The target is cell shape determination protein CcmA from Rhodospirillales.

Target sequence: MARSPFAPAQTPATAPMGGVRPAPSRDGGERRTLVVGRGISVQGVVQDAERLVVEGTVEATMINAVELSIAHGGVFKGEVEVEEAEVAGTIDGTLTARHALIVRGTGRVLGTARCRRLQVEDGGQITGRIEMIADLPTSSVE

Starting minibinder sequence: SPFPSAEERREARRRLNDRINAIARAEAGKASMMKMQVPSDPDGNTLEATMYFYDVDEDGRLRLRRRYTLRVRAEQQ

Backbone model:
């Protein structure tokens, strides 16, 4: 009822419990997502989120996430480390985008940006320190 | 045609971004601060970016070390 039905489905029998897939749901396989909506202000540390969508204001630390999306009008302040970041609002602090940083036309990046690849659309702006993550393979197999 | 197609503009933006990345990679670790603007020009054949690289002295003042103006034309093949 109020409890998740998935916990009883993992009760062991004779088969390995780790091999049982949960019942189909629309959340199966999707990233764990936190959305901070317009008009909401959040301050703290974000843990276990894979994707953060900022439409309001966030002052936080978020490490080991996958995706950051800052909407137009959204504000992020603090430290964030993701694989990909899309900025249409404002980020002020330290942003690490290990794969790609995309700055949309309304996007403003202040402070420190670290990325492997940088894309800036018409109107986008970056002001601050830029650090490029090494793109060279250390392997000689190629 | 005096106006490039959407595909031609996407290719020019890709080329512009490749140049931006090459310059940022060459300048990373040398300059203390970068400022970059990509002005909007939706009707033009030329995509443009300006990159400024600064050193910061002990008083926090910015000294321009290098300036790059990048222009890439969106042209038919």

All structures here are modeled, so every effect on binding is a prediction, not a measurement.

## Variant 1: Gln37→Arg

The mutation Gln37→Arg changes a residue in the binder's first strand that only grazes target Gly124. The variant scores about level with the starting design in silico. Arg37 finds no stable partner on the target, so its added charge apparently goes unused. The starting design remains the running best.

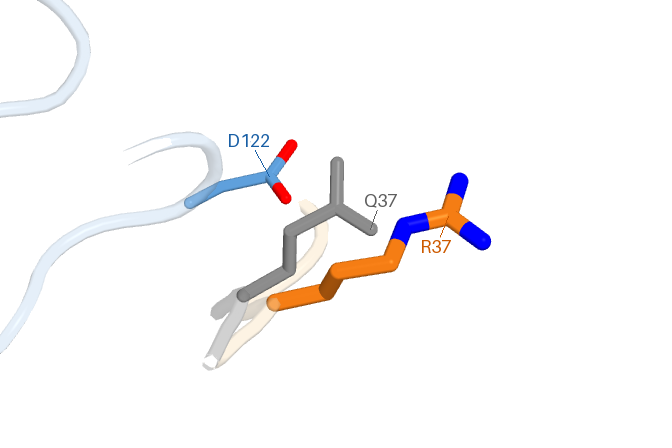
Gln37→Arg near target Asp122, with the old binder laid onto the new pose, the old side chain in gray, the new one in orange and target residues in blue. These views use one predicted model apiece and draw its polar contacts as dashes; the discussion ignores those that don't recur across predictions.

## Variant 2: Val38→Glu

Binder Val38, next along the strand, packs against target Val120, Glu121 and Asp122 and makes a backbone hydrogen bond with Gly123. Val38→Glu is predicted to weaken binding greatly and is discarded. No reliable pose emerges. A likely cause is that glutamate replaces nonpolar packing with a negative charge beside two acidic target residues.

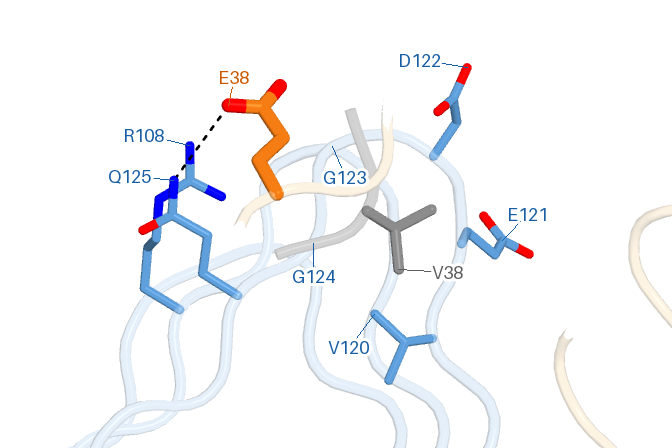
Val38→Glu with target Arg108 and Val120 through Gln125.

## Variant 3: Asn21→Gln

Asn21→Gln lengthens a side chain on the binder's first helix that lies against target Leu118 and hydrogen-bonds to its backbone. This variant underperforms badly in silico, and Asn21 stays. The binder can no longer be placed with confidence. Glutamine keeps the amide, but its extra methylene may carry that group past its backbone partner.

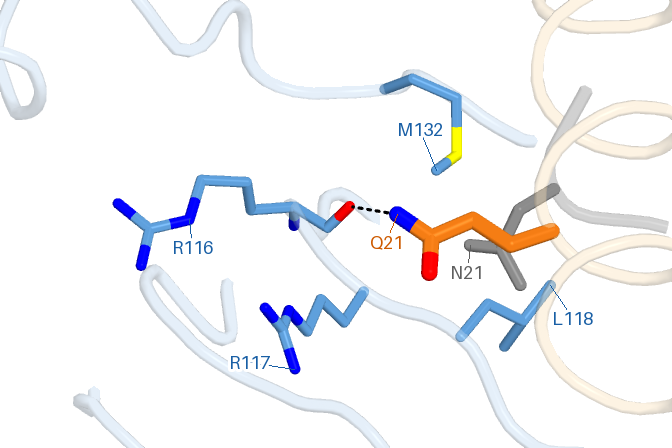
Asn21→Gln with target Arg116, Arg117, Leu118 and Met132.

## Variant 4: Asn21→Leu/Val38→Arg

Asn21→Leu/Val38→Arg alters both the helix residue bonded to target Leu118 and the strand residue resting on target Val120, Glu121 and Asp122. The pair scores far below the running best and is dropped. The modeled pose is again uncertain. Leucine cannot make asparagine's side-chain hydrogen bond, and arginine may be too long for valine's site, but neither mutation can be blamed separately.

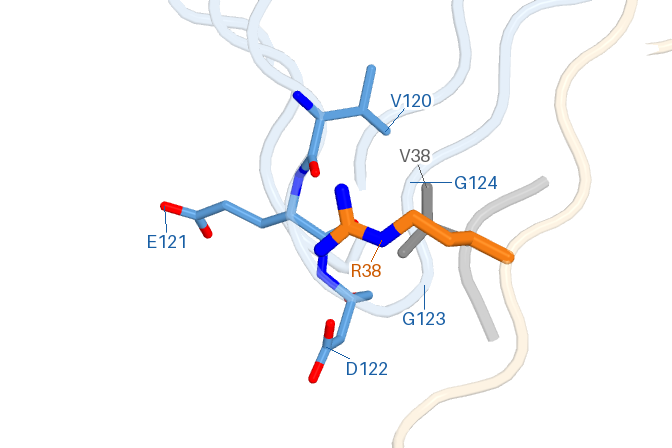
Val38→Arg with target Val120 through Gly124, the variant laid onto the earlier design's pose.

## Variant 5: Arg13→Leu

On the binder's helix, Arg13→Leu replaces a residue that forms a salt bridge with target Asp122. The mutation is predicted to strengthen binding, and this variant becomes the running best. Leu13 packs against target Glu121, while binder Asn17 gains contact with target Val120. An exposed salt bridge often contributes little because water competes for both charges, so close packing may be worth more here.

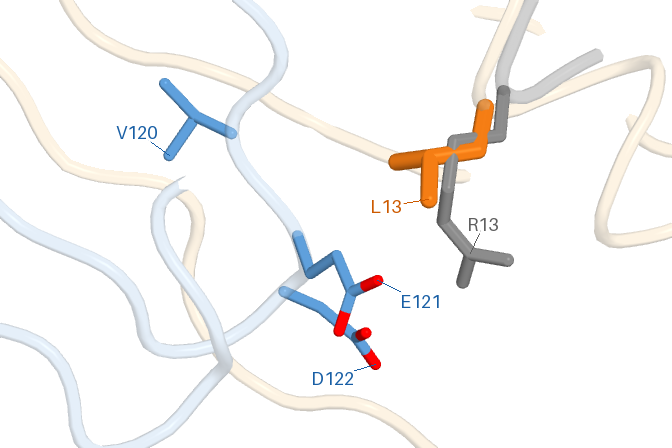
Arg13→Leu with target Val120, Glu121 and Asp122.

## Variant 6: Lys35→Ser

Binder Lys35, on the first strand, brushes target Ile126 and Thr127. With Lys35→Ser, predicted binding is essentially unchanged, so lysine is retained. Serine touches the same residues just as lightly, suggesting that lysine's length and charge add little.

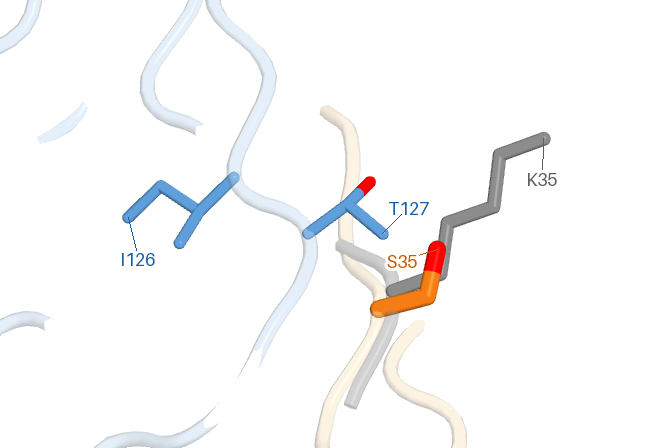
Lys35→Ser with target Ile126 and Thr127.

## Variant 7: Lys35→Gln

Lys35→Gln puts a neutral amide at the same site of light contact with target Ile126 and Thr127. The variant matches the running best in silico without displacing it. Glutamine also only skims these residues, and the position appears indifferent among the polar side chains tried.

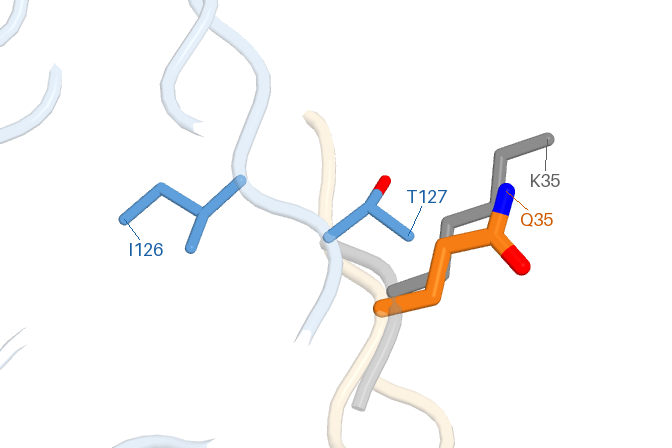
Lys35→Gln with target Ile126 and Thr127.

## Variant 8: Leu13→Ile/Ile20→Lys

Leu13→Ile/Ile20→Lys changes two binder helix residues: Leu13 packs on target Glu121, and Ile20 grazes target Leu118. Predicted binding weakens sharply, and neither mutation is kept. There is no dependable pose to inspect. Isoleucine's branch near the backbone could spoil the fit at 13, or lysine's charge could be unwelcome beside the nonpolar target leucine; the variant cannot separate these effects.

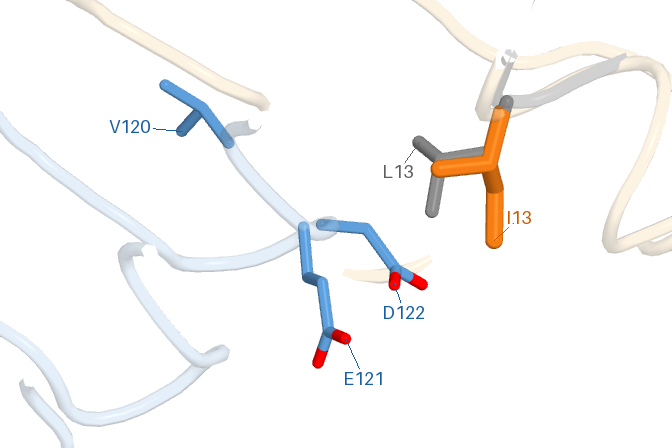
Leu13→Ile with target Val120, Glu121 and Asp122, the variant laid onto the earlier design's pose.

## Variant 9: Leu13→Val/Met33→Pro

Leu13→Val/Met33→Pro replaces the helix residue against target Glu121 and a strand residue against target Gly128. The variant scores below the running best and is set aside. Val13 only grazes target Val120, and Pro33 lightly touches Gly128 and Arg129, although binder Ala31 gains a backbone hydrogen bond to target Arg129. Looser packing at either site may explain the loss, and proline also suits strands poorly.

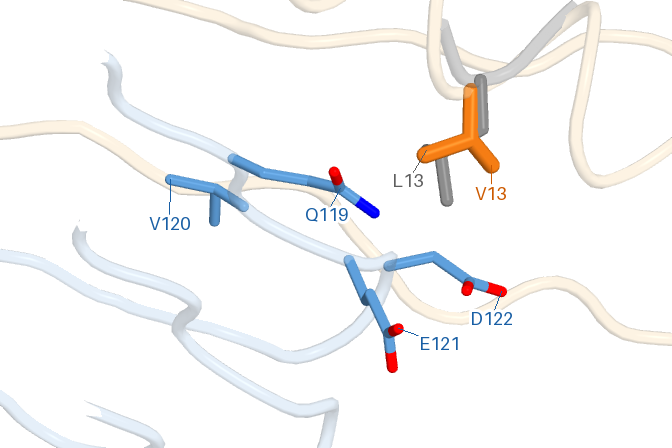
Leu13→Val with target Gln119 through Asp122.

## Variant 10: Ile20→Trp

Ile20→Trp puts a large aromatic group on the binder's helix, where isoleucine makes only slight contact with target Leu118. It underperforms the running best by a wide margin in silico, so Ile20 stays. The model yields no trustworthy pose. Tryptophan may crowd the interface: light contact need not mean spare room.

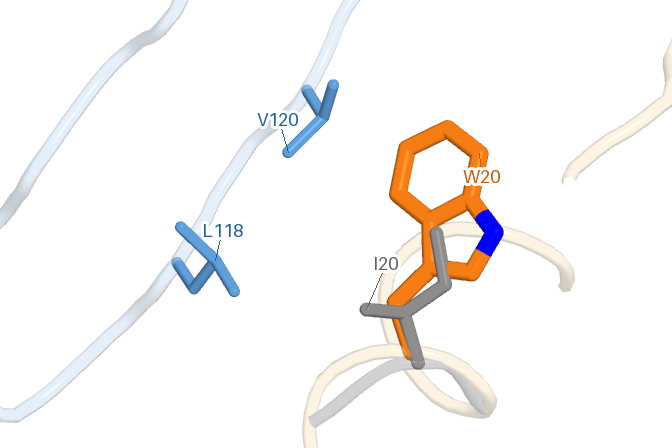
Ile20→Trp with target Leu118 and Val120.

## Variant 11: Arg9→Tyr

Binder Arg9, early in the helix, makes marginal contact with target Asp122. Arg9→Tyr leaves predicted binding about the same and is not carried forward. The tyrosine does pack against Asp122, but this peripheral contact may merely replace the attraction that arginine's charge offered.

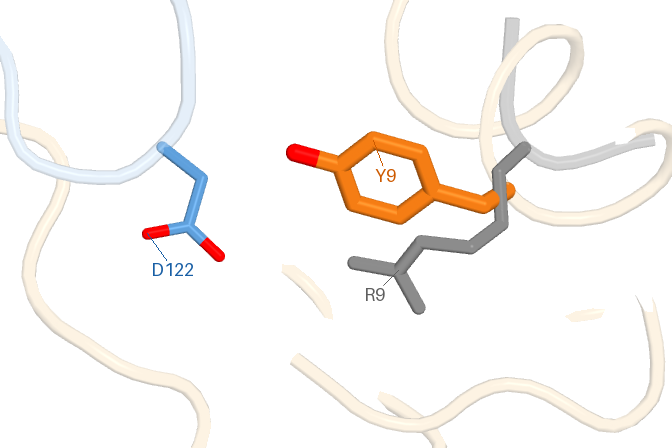
Arg9→Tyr with target Asp122.

## Variant 12: Leu13→Gln

Leu13→Gln makes the binder residue that packs on target Glu121 polar. Binding is predicted to weaken, and leucine is retained. Gln13 still lies against Glu121 and adds a hydrogen bond to the backbone of target Val120, but binder Asn17 loses its packing on Val120. As with arginine, a polar interaction here seems worth less than the fit that leucine allows.

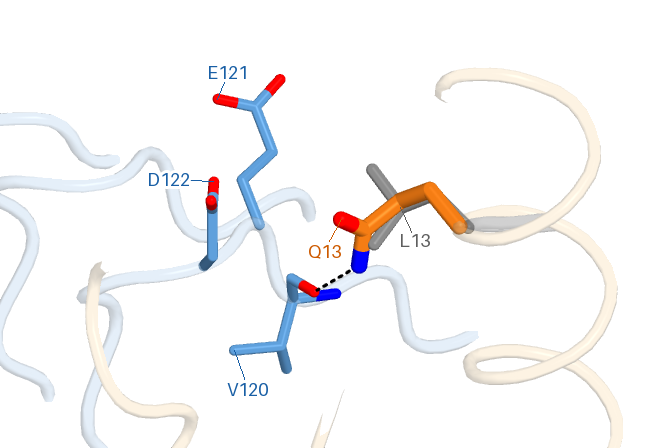
Leu13→Gln with target Val120, Glu121 and Asp122.

## Variant 13: Ala24→Tyr

Ala24→Tyr enlarges a binder helix residue that rests on target Met132. The variant scores far below the running best and is discarded. Tyr24 packs against target Cys115, Leu118, Ile130 and Met132 and hydrogen-bonds to the backbone of Glu131. However, binder Arg25 loses its hydrogen bonds to the backbone of target Arg116 and Ile133. The bulky ring probably makes its contacts at the expense of its neighbor's.

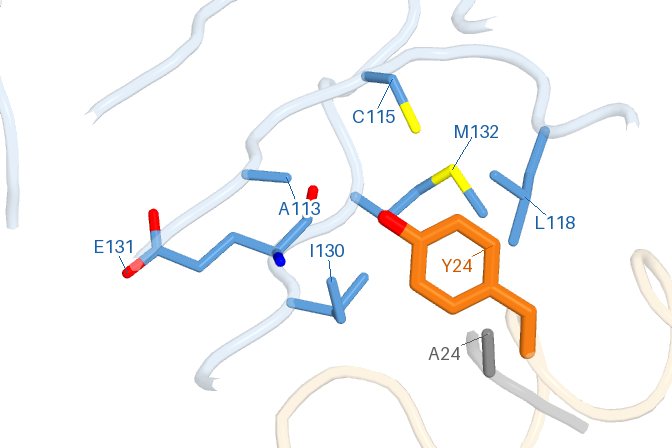
Ala24→Tyr with target Ala113, Cys115, Leu118, Ile130, Glu131 and Met132.

## Variant 14: Met36→Leu

Binder Met36, in the first strand, packs on target Val120 and Ile126 and pairs with the Ile126 backbone. Met36→Leu outperforms the running best in silico and takes its place. Leu36 keeps the backbone bond and the packing on Ile126, though not on Val120. The contacts do not explain the gain; perhaps the less flexible leucine fills this nonpolar site at a lower entropic cost.

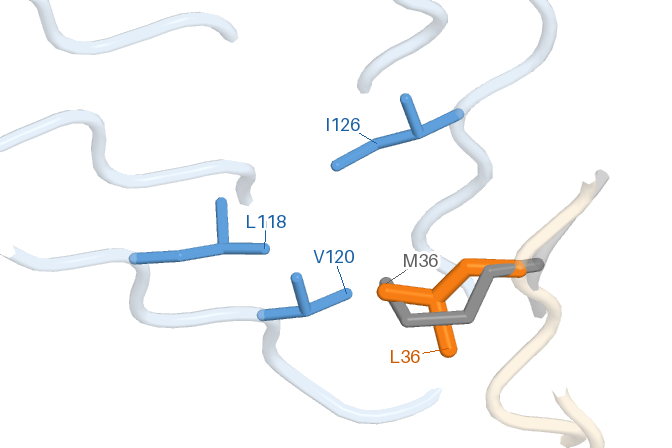
Met36→Leu with target Leu118, Val120 and Ile126.

## Variant 15: Asn17→Gln

Asn17→Gln extends a binder helix residue that packs on target Gln119 and Val120 and hydrogen-bonds to the Val120 backbone. A large drop in binding is predicted, so Asn17 stays. Gln17 keeps the hydrogen bond and the Gln119 contact but no longer packs on Val120, which binder Leu36 now touches. Binder Leu13 loses its packing on target Glu121, as does binder Gln37 on target Gln125. The longer side chain may preserve its bond only by shifting the binder.

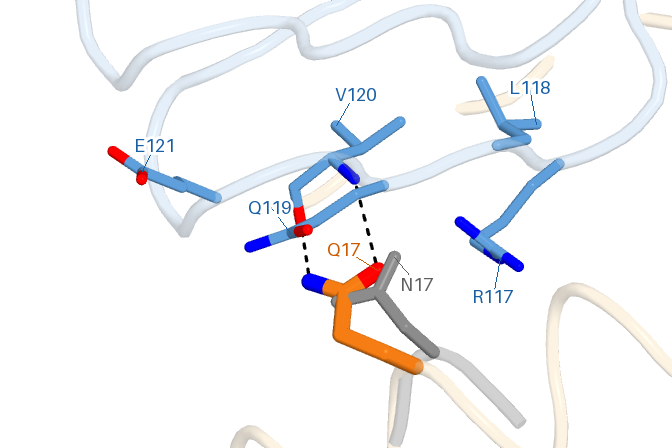
Asn17→Gln with target Arg117 through Glu121.

## Variant 16: Ala24→Leu/Pro39→Thr

Ala24→Leu/Pro39→Thr changes the helix residue on target Met132 and a strand residue that grazes target Asp122 and Gly123. The variant scores above the running best, and both mutations are kept. Leu24 packs on target Ile130 and Met132 and, unlike tyrosine, leaves the hydrogen bonds of binder Arg25 intact. Thr39 only brushes Asp122, but binder Ser40 now hydrogen-bonds to that target residue, and binder Lys35 packs on target Thr127.

Binder Arg9 loses a salt bridge with target Asp122, and binder Met34 no longer packs on target Ile126. Leucine may fill a nonpolar patch, and removing proline may let the strand settle, but the credit cannot be divided.

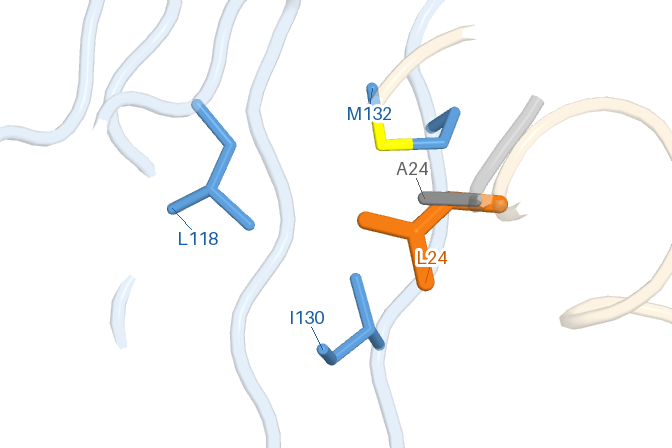
Ala24→Leu with target Leu118, Ile130 and Met132.

## What the target wants

The best design overall carries Arg13→Leu/Ala24→Leu/Met36→Leu/Pro39→Thr. It scores far above the starting design in silico, with a confidently modeled interface.

Final sequence: SPFPSAEERREALRRLNDRINAILRAEAGKASMMKLQVTSDPDGNTLEATMYFYDVDEDGRLRLRRRYTLRVRAEQQ

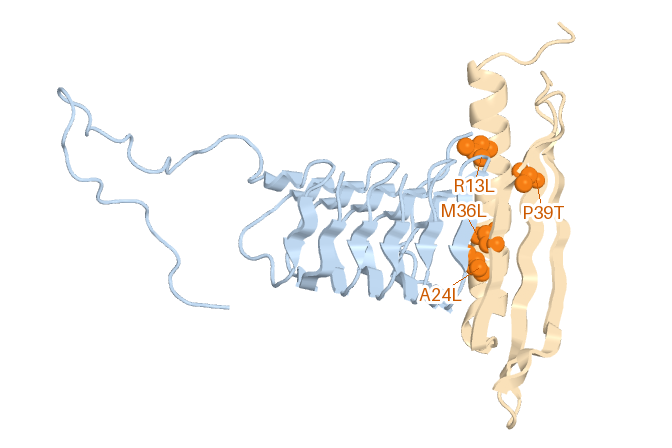
The final complex, with the target in pale blue, the binder in pale orange and side chains that differ from the start as orange spheres.

The predictions favor a binder that grips the target with both a strand and a helix. On the strand, binder Met34, Leu36 and Val38 pair through their backbones with the target between Gly123 and Gly128, while their nonpolar side chains cover target Ile130, Ile126 and Val120. Leucine is preferred to methionine at 36, and compact valine suits 38. Binder Ser40 adds hydrogen bonding to target Asp122.

On the helix, the models favor the short amides of binder Asn17 and Asn21, which reach the backbone of target Val120 and Leu118, and Arg25, which bonds to the backbone of target Arg116 and Ile133. Leucine is the best residue tried at binder position 13, against target Glu121. Leucine also fits at 24, against target Ile130 and Met132, though it is tested only alongside Thr39. The substitutions tried at binder positions 9, 35 and 37 make little difference.

The predictions argue against lengthening either asparagine, putting a negative charge at binder position 38, or placing bulky aromatics at 20 or 24. In these models, a new contact is a poor trade when it disturbs the packing and backbone hydrogen bonds already in place.